Scientist: The target is a fluoroacetyl-CoA-specific thioesterase-like domain-containing protein from Bacillota.

Target sequence: MATATMLDVGQFVTPGMSEIVQKTVEKKHTGYSYGGGAMEDLLATPAYVDLMMRAAIQTVDPKLPKGYITVGRSMEFTHEAPTGTGMSVSIQAKVTEVKGNRIMFEIIASDELGEIGNGRHERVVVFRDEWAKKVQERLKPVQRIDIK

Starting minibinder: DDDDFDDGYEELFSLETDDFELVVYINPETGKFRFRLTWDFDGLDFDSASKAFNRFLADAIDDIAFGEKDLSVDEKRDLFEDYYDEYKDDFDN

Folding the sequences together gives this model.
Amino acid sequence: MATATMLDVGQFVTPGMSEIVQKTVEKKHTGYSYGGGAMEDLLATPAYVDLMMRAAIQTVDPKLPKGYITVGRSMEFTHEAPTGTGMSVSIQAKVTEVKGNRIMFEIIASDELGEIGNGRHERVVVFRDEWAKKVQERLKPVQRIDIK
Amino acid sequence: DDDDFDDGYEELFSLETDDFELVVYINPETGKFRFRLTWDFDGLDFDSASKAFNRFLADAIDDIAFGEKDLSVDEKRDLFEDYYDEYKDDFDN
Repeated sequence: MATATMLDVGQFVTPGMSEIVQKTVEKKHTGYSYGGGAMEDLLATPAYVDLMMRAAIQTVDPKLPKGYITVGRSMEFTHEAPTGTGMSVSIQAKVTEVKGNRIMFEIIASDELGEIGNGRHERVVVFRDEWAKKVQERLKPVQRIDIK
Repeated sequence: DDDDFDDGYEELFSLETDDFELVVYINPETGKFRFRLTWDFDGLDFDSASKAFNRFLADAIDDIAFGEKDLSVDEKRDLFEDYYDEYKDDFDN
């Protein structure tokens, strides 16, 4: 396993790498699940952003050495058309730049009627064990007070 | 990097919590929106610890961006502010 302190991400991830995630919109992706009133049957923006992140993860995380993952840092996006339950969403993420442990993506989202939005996304390569420690440190007060 | 949002877009609304920042941009000529989300805690803060924020995104964006109404820029800003006021007390876990 590569050491936790120095991974040359550019050996594993290069500009132009791309994957597509296709997902049928289900009730769990809609305003019904997120509490949106009149928009109960439409793909909710938080679920849409999650799908964009999943496409980026699928593009790069399988290529990284064991023990390494990416975590999100930022998402710049548009969401310009509604997509209904039962429709298919297709999201393509493409690596545009690698700077140290940072990976930049361009993302294009479409449904059966055309493009519904786009995004620029930044992810950071981290070592899973180190990341898990950070998460645990953040959660300590909640775990000690509210055990659920 | 920020230059990608300079093609006629201007800031409409922003909010910042301990964990993240949201900036909403609008093109006043087209009425189209762009959004920027930034996390302070790398990755997953967007998940369960941000349920109120996810509800805010779903409600505000659906109502303002996909709503059938032709609202002015000022009215759209007022709606984002109203939604923020409704949910802001719940943003910080």

Colleague: All structures and binding outcomes here are computed, and none has been checked by experiment.

Scientist: Should I expect R34P+L37K to boost the starting design's binding?

Colleague: No, expect a steep decline. In the parent's third strand, R34 lies against target T78, while L37 touches target F77 and pairs backbones with M75. The variant has no reliable placement. Proline suits strands poorly, and lysine brings charge to a hydrophobic contact, so either could be responsible.

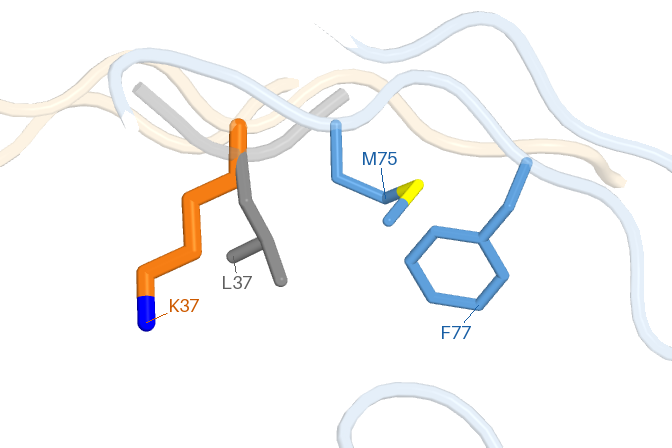
L37K near target M75 and F77, with the variant laid onto the parent's pose; old side chains are gray, new ones orange and target residues blue. The close-ups each come from a single predicted structure, whose polar contacts are dashed; the description keeps to bonds found in a majority of the models.

Scientist: Tell me whether R36I+L37H+F66L leaves predicted binding better or worse than the parent's.

Colleague: Far worse. Binder I36 still touches target E76 but cannot form arginine's salt bridge. H37 keeps the backbone bond to target M75 and loses F77. In the binder's helix, L66 reaches target H79, E80 and A81 but misses P82. Thinner nonpolar contact may matter, though no replacement is isolated.

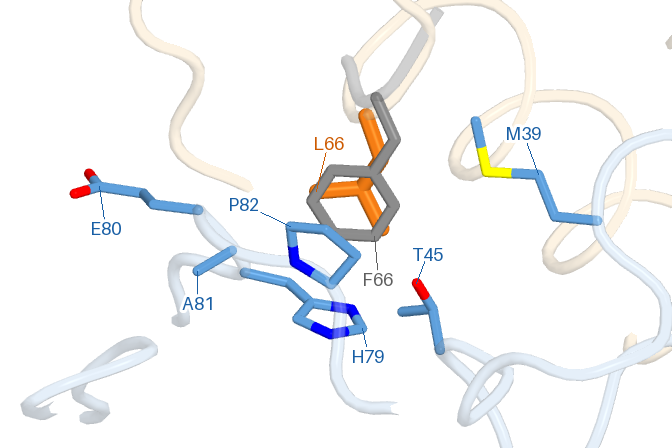
F66L beside target M39, T45 and H79 through P82.

Scientist: Tag the W39L variant as better, worse or a tie.

Colleague: Worse, as predicted. The binder's strand keeps its backbone bond to target R73, but leucine gives up tryptophan's coverage of target M53 and R73 through M75. Binder L37 also loses target F77, while R55 gains Y34. The likely cost is that this broad patch is left uncovered.

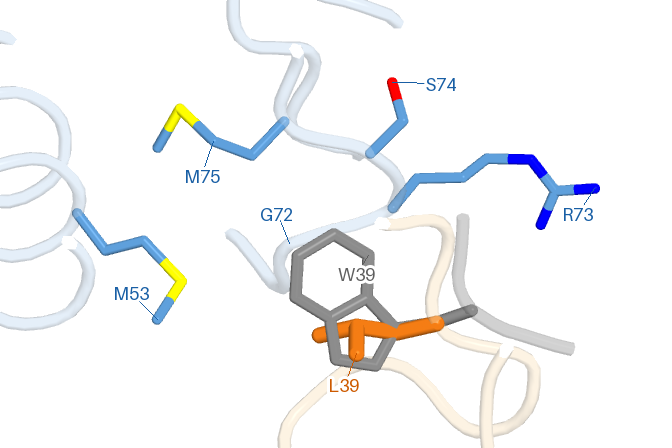
W39L with target M53 and G72 through M75.

Scientist: How does D1N+R36A alter the way the binder recognises the target?

Colleague: Predicted recognition is about unchanged. Binder position 1 has no lasting contact either way. A36 only grazes target M75 and E76, so the salt bridge appears dispensable. That shifts suspicion in the second round toward L37H and F66L.

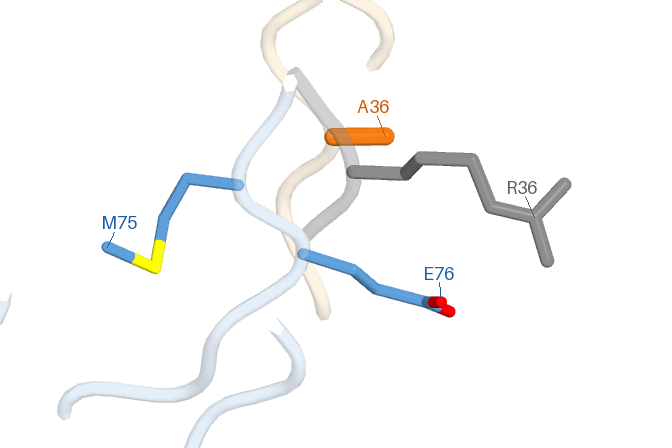
R36A next to target M75 and E76.

Scientist: Is F5D+K32R+I61L likely to boost binding?

Colleague: No, expect a decline. Binder F5, in a loop, rests against target E76, whereas aspartate loses that contact and may be repelled. R32 brushes target E80 as lysine does, and L61 still meets target T45. Binder F41 also loses target V135, and the R36 salt bridge goes. F5D is a plausible culprit, but the three cannot be separated.

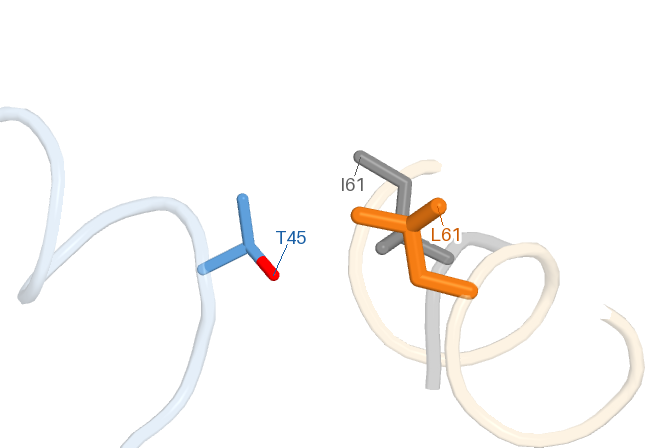
I61L beside target T45.

Scientist: Does R55A leave predicted binding better or worse?

Colleague: Neither; it looks about equal. From the binder's helix, R55 lies against target G35 and hydrogen-bonds to its backbone. Alanine just skims target Y34. The arginine seems to add little, perhaps because water satisfies those polar groups about as well.

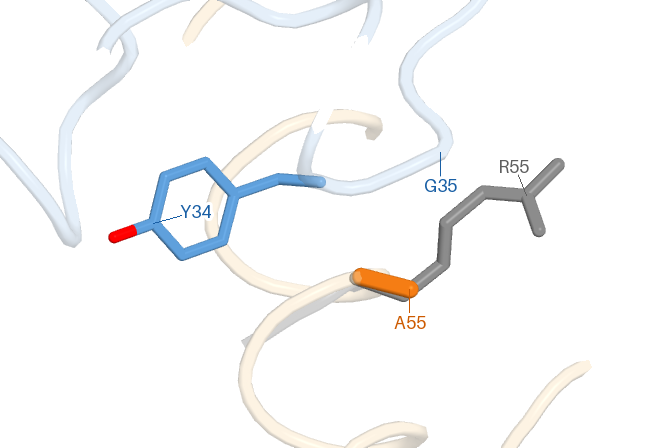
R55A near target Y34 and G35.

Scientist: Which tag fits L37V+D42F+F66S: better, worse or tie?

Colleague: Worse by a wide margin, in the prediction. The complex is too uncertain to assign new contacts. In the parent, loop residue D42 only grazes target V71, G72, W131 and K134. L37 meets target F77 and F66 covers target H79 through P82, so shrinking those two could remove important support.

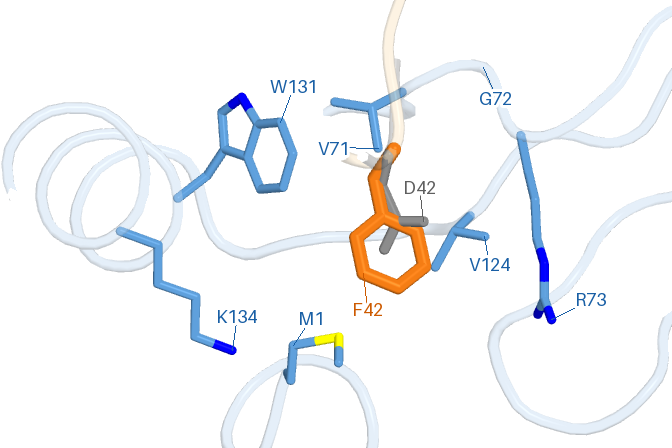
D42F among target V71, G72, R73, V124, W131 and K134.

Scientist: How does D42F+N93Q alter recognition?

Colleague: It is predicted to stay about the same. Binder F42 makes only glancing contact with target R73, W131 and K134, and position 93 stays off the interface. New hydrogen bonds, from binder R34 to target N118 and binder D59 to the target G37 backbone, bring no evident gain. With D42F tolerated here, the previous failure more likely comes from L37V, F66S or both.

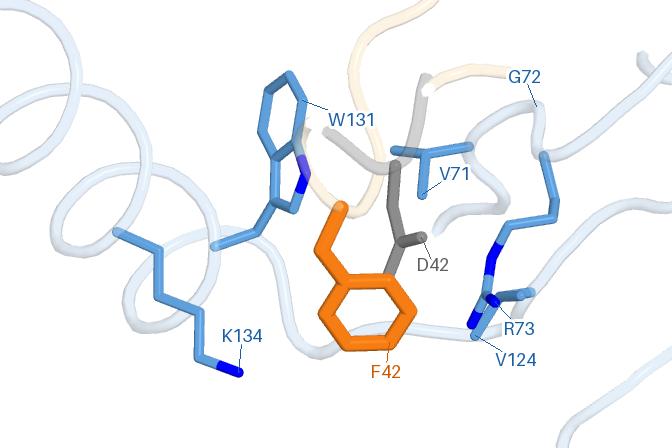
D42F with target V71 through R73, V124, W131 and K134.

Scientist: Should I expect a boost in binding from F41L?

Colleague: No, expect no real change. The binder's loop phenylalanine sits against W131, K134, V135 and R138 on a target helix, while leucine leans on target R73 instead. The new contact may compensate, or this loop may contribute less than its reach suggests.

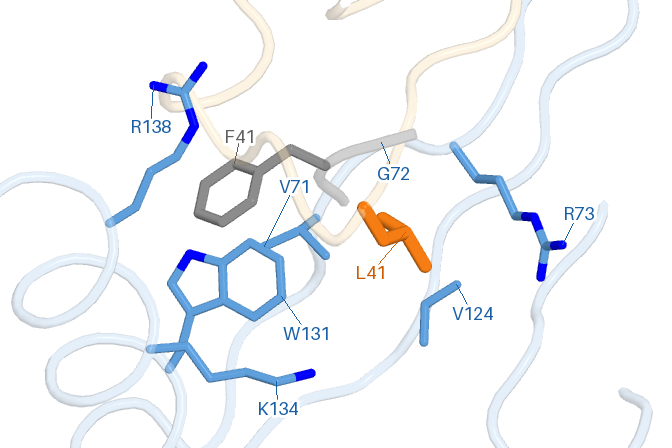
F41L amid target V71 through R73, V124, W131, K134 and R138.

Scientist: Tell me whether F35Y+A58Y+I61Q comes out better or worse than the parent.

Colleague: Predicted binding is worse. Binder Y35 keeps both backbone pairing and side-chain contact with target F77. Y58 trades alanine's contact with target P46 for G31, M39, L43 and A44, adding hydrogen bonds to the backbone there. Q61 swaps nonpolar contact with target T45 for hydrogen bonds to T45 and the H79 backbone. Binder L57 loses target P46 too. The added contacts may not repay a poorer fit around that proline.

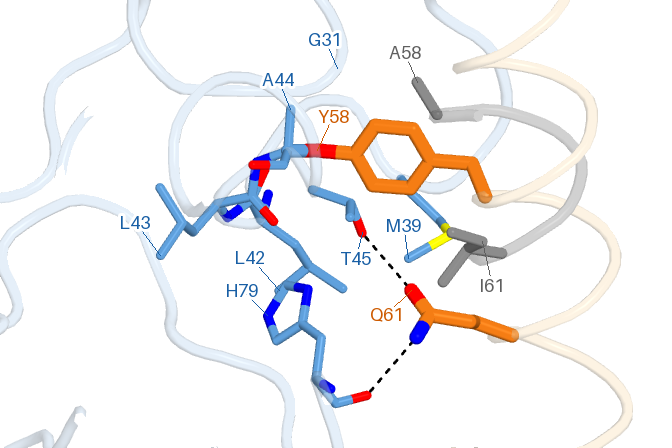
A58Y+I61Q with target G31, M39, L42 through T45 and H79.

Scientist: Tag N54L: better, worse or tie?

Colleague: Better, by prediction, so it becomes the parent. In the binder's helix, N54 touches target Y34 and P46; leucine keeps only Y34, and binder L37 loses target F77. The contacts alone don't explain the gain. Leucine may suit the aromatic ring better than a polar amide does, and it generally favors helices.

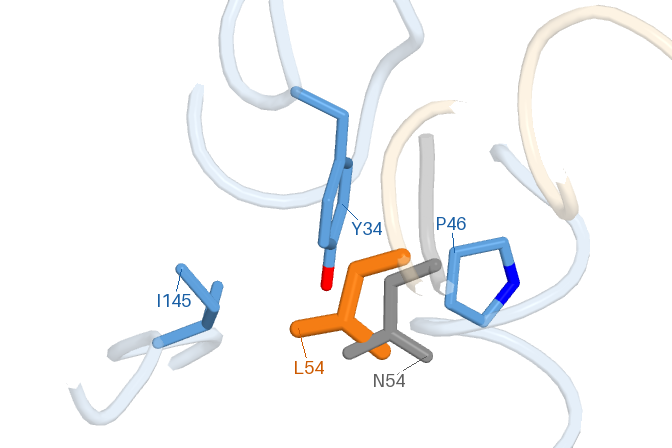
N54L near target Y34, P46 and I145.

Scientist: What does F46L+R55M do to recognition?

Colleague: The prediction leaves it about unchanged, so the parent stays. Binder L46, in a loop, keeps target P46 and V49 but loses M53. Binder M55 still touches target G35, without arginine's bond to the Y34 backbone. Elsewhere, binder D45 meets target M53 and L44 meets R138, while binder D47 comes near the like-charged target D50. These changes may offset one another.

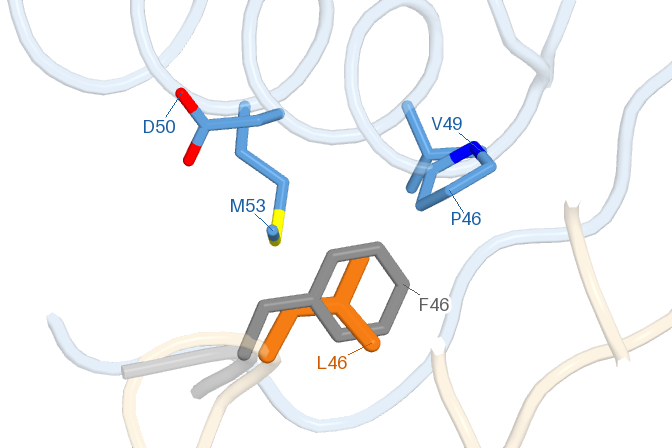
F46L beside target P46, V49, D50 and M53.

Scientist: Would you expect A58P to boost binding?

Colleague: No, expect a sharp decline. Binder A58 nestles against target Y34 and P46; proline meets A44 and P46, and the binder settles differently. Its F41 leaves target K134 and V135 for V71 and V124, and its D18 loses a backbone hydrogen bond with target R138. Proline lacks the amide hydrogen a helix needs, so it probably distorts this part of the binder.

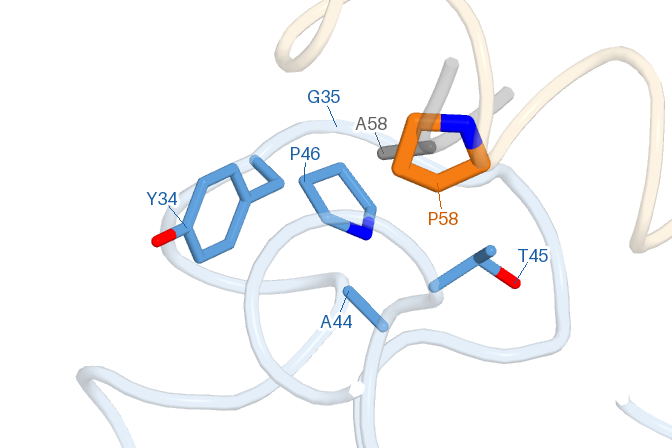
A58P with target Y34, G35, A44, T45 and P46.

Scientist: Does R55Y+L57E leave the binder better or worse off?

Colleague: Far worse in predicted binding. Binder position 55 loses target Y34 and G35, and position 57 loses P46. The binder moves, gaining a salt bridge from K32 to target E80 while F41 loses K134 and V135. Since position 55 tolerates alanine and methionine, I suspect the charge replacing nonpolar L57, though tyrosine's bulk could contribute.

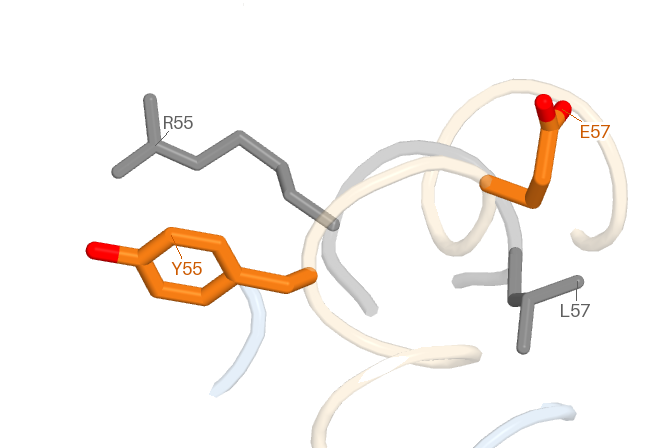
R55Y+L57E, with the old binder laid onto the new pose and no target residue near enough to draw.

Scientist: What is your tag for F35Y+W39S+K69P?

Colleague: Better, as modelled, and all three carry into the new parent. Binder Y35 holds target F77 as before, and loop position 69 stays off the interface. S39 keeps the backbone bond to target R73 but loses tryptophan's side-chain contacts. Binder T38 now meets target S74, and binder L44 covers M53 and takes over G43's backbone bond to target G72, while binder D42 loses a salt bridge to R73. Serine may let the loop fill space that stays uncovered with W39L, though no replacement can take sole credit.

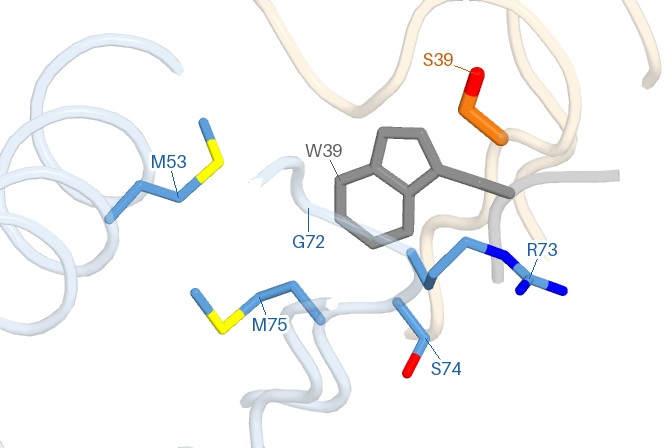
W39S with target M53 and G72 through M75.

Scientist: How does L57H+A58W change recognition of the target?

Colleague: Predicted recognition worsens greatly. Binder H57 loses leucine's contact with target P46. W58 touches target T45 and P46 and hydrogen-bonds to T45, but gives up Y34. The binder is repositioned, and its L44 loses target M53 and G72. Tryptophan may be too large here, or histidine too polar.

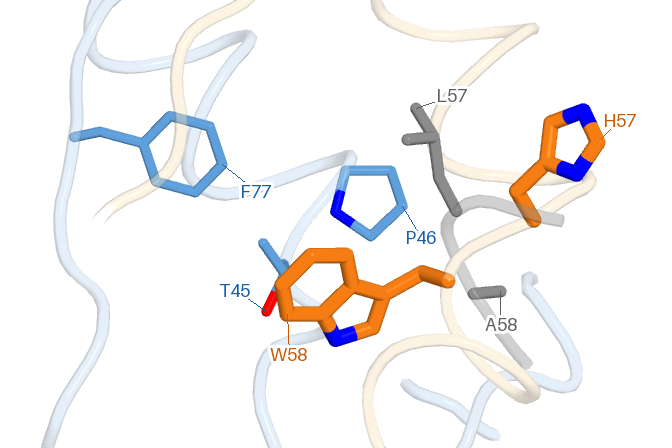
L57H+A58W near target T45, P46 and F77, with the old binder laid onto the new pose.

Scientist: Should I expect D42P+G67N to boost binding?

Colleague: Yes, a boost is likely, and both are kept. Binder P42 grazes target V71 as well as W131 and V135, and N67, in the helix, brushes target A38 as well as M39. Neighbouring binder residues gain firmer contacts, F41 with target W131 and F66 with target M39. Proline may stiffen the loop and replacing glycine may steady the helix, but their shares are unknown.

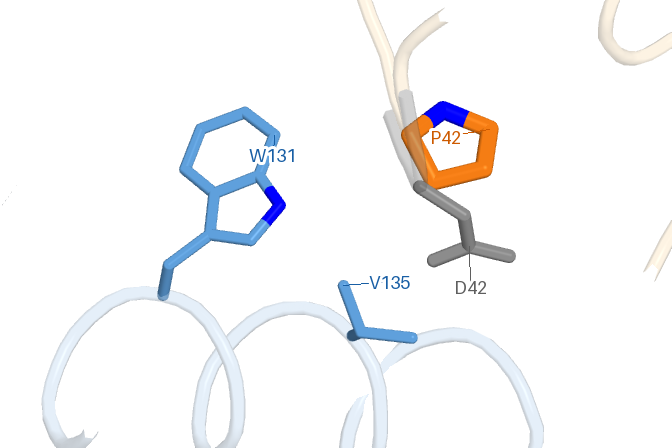
D42P near target W131 and V135.

Scientist: Which design is best overall?

Colleague: This last one, with F35Y+W39S+D42P+N54L+G67N+K69P. It is predicted to bind far better than the start, with a confidently modelled interface.

Final sequence: DDDDFDDGYEELFSLETDDFELVVYINPETGKFRYRLTSDFPGLDFDSASKAFLRFLADAIDDIAFNEPDLSVDEKRDLFEDYYDEYKDDFDN

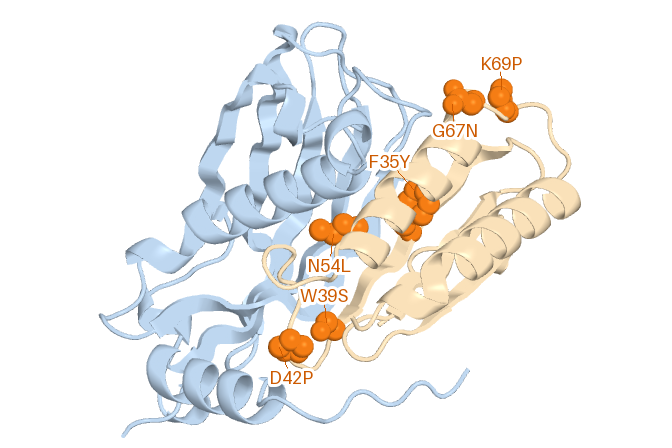
The final complex, with the target pale blue, the binder pale orange and side chains that differ from the start as orange spheres.

Scientist: So what does this target want from a binder?

Colleague: The predictions favor a strand whose positions 35, 37 and 39 pair backbones with target F77, M75 and R73. Either phenylalanine or tyrosine fits at 35, and every variant replacing L37 fares badly, always alongside other replacements. Target M53 seems to want nonpolar cover, from W39 or from L44 when position 39 is serine.

On the binder's helix, they favor leucine at 54 against target Y34, leucine at 57 and small alanine at 58 against P46, and phenylalanine at 66 across M39 and H79 through P82. Only the evidence for 54 and 58 includes single replacements. Binder positions 36, 41, 42, 46 and 55 are more forgiving, and extra salt bridges or hydrogen bonds are no guarantee of a gain. The predictions argue against proline in the pairing strand or at 58, bulky rings at 58, and polar or charged side chains at 37, 57 and 66.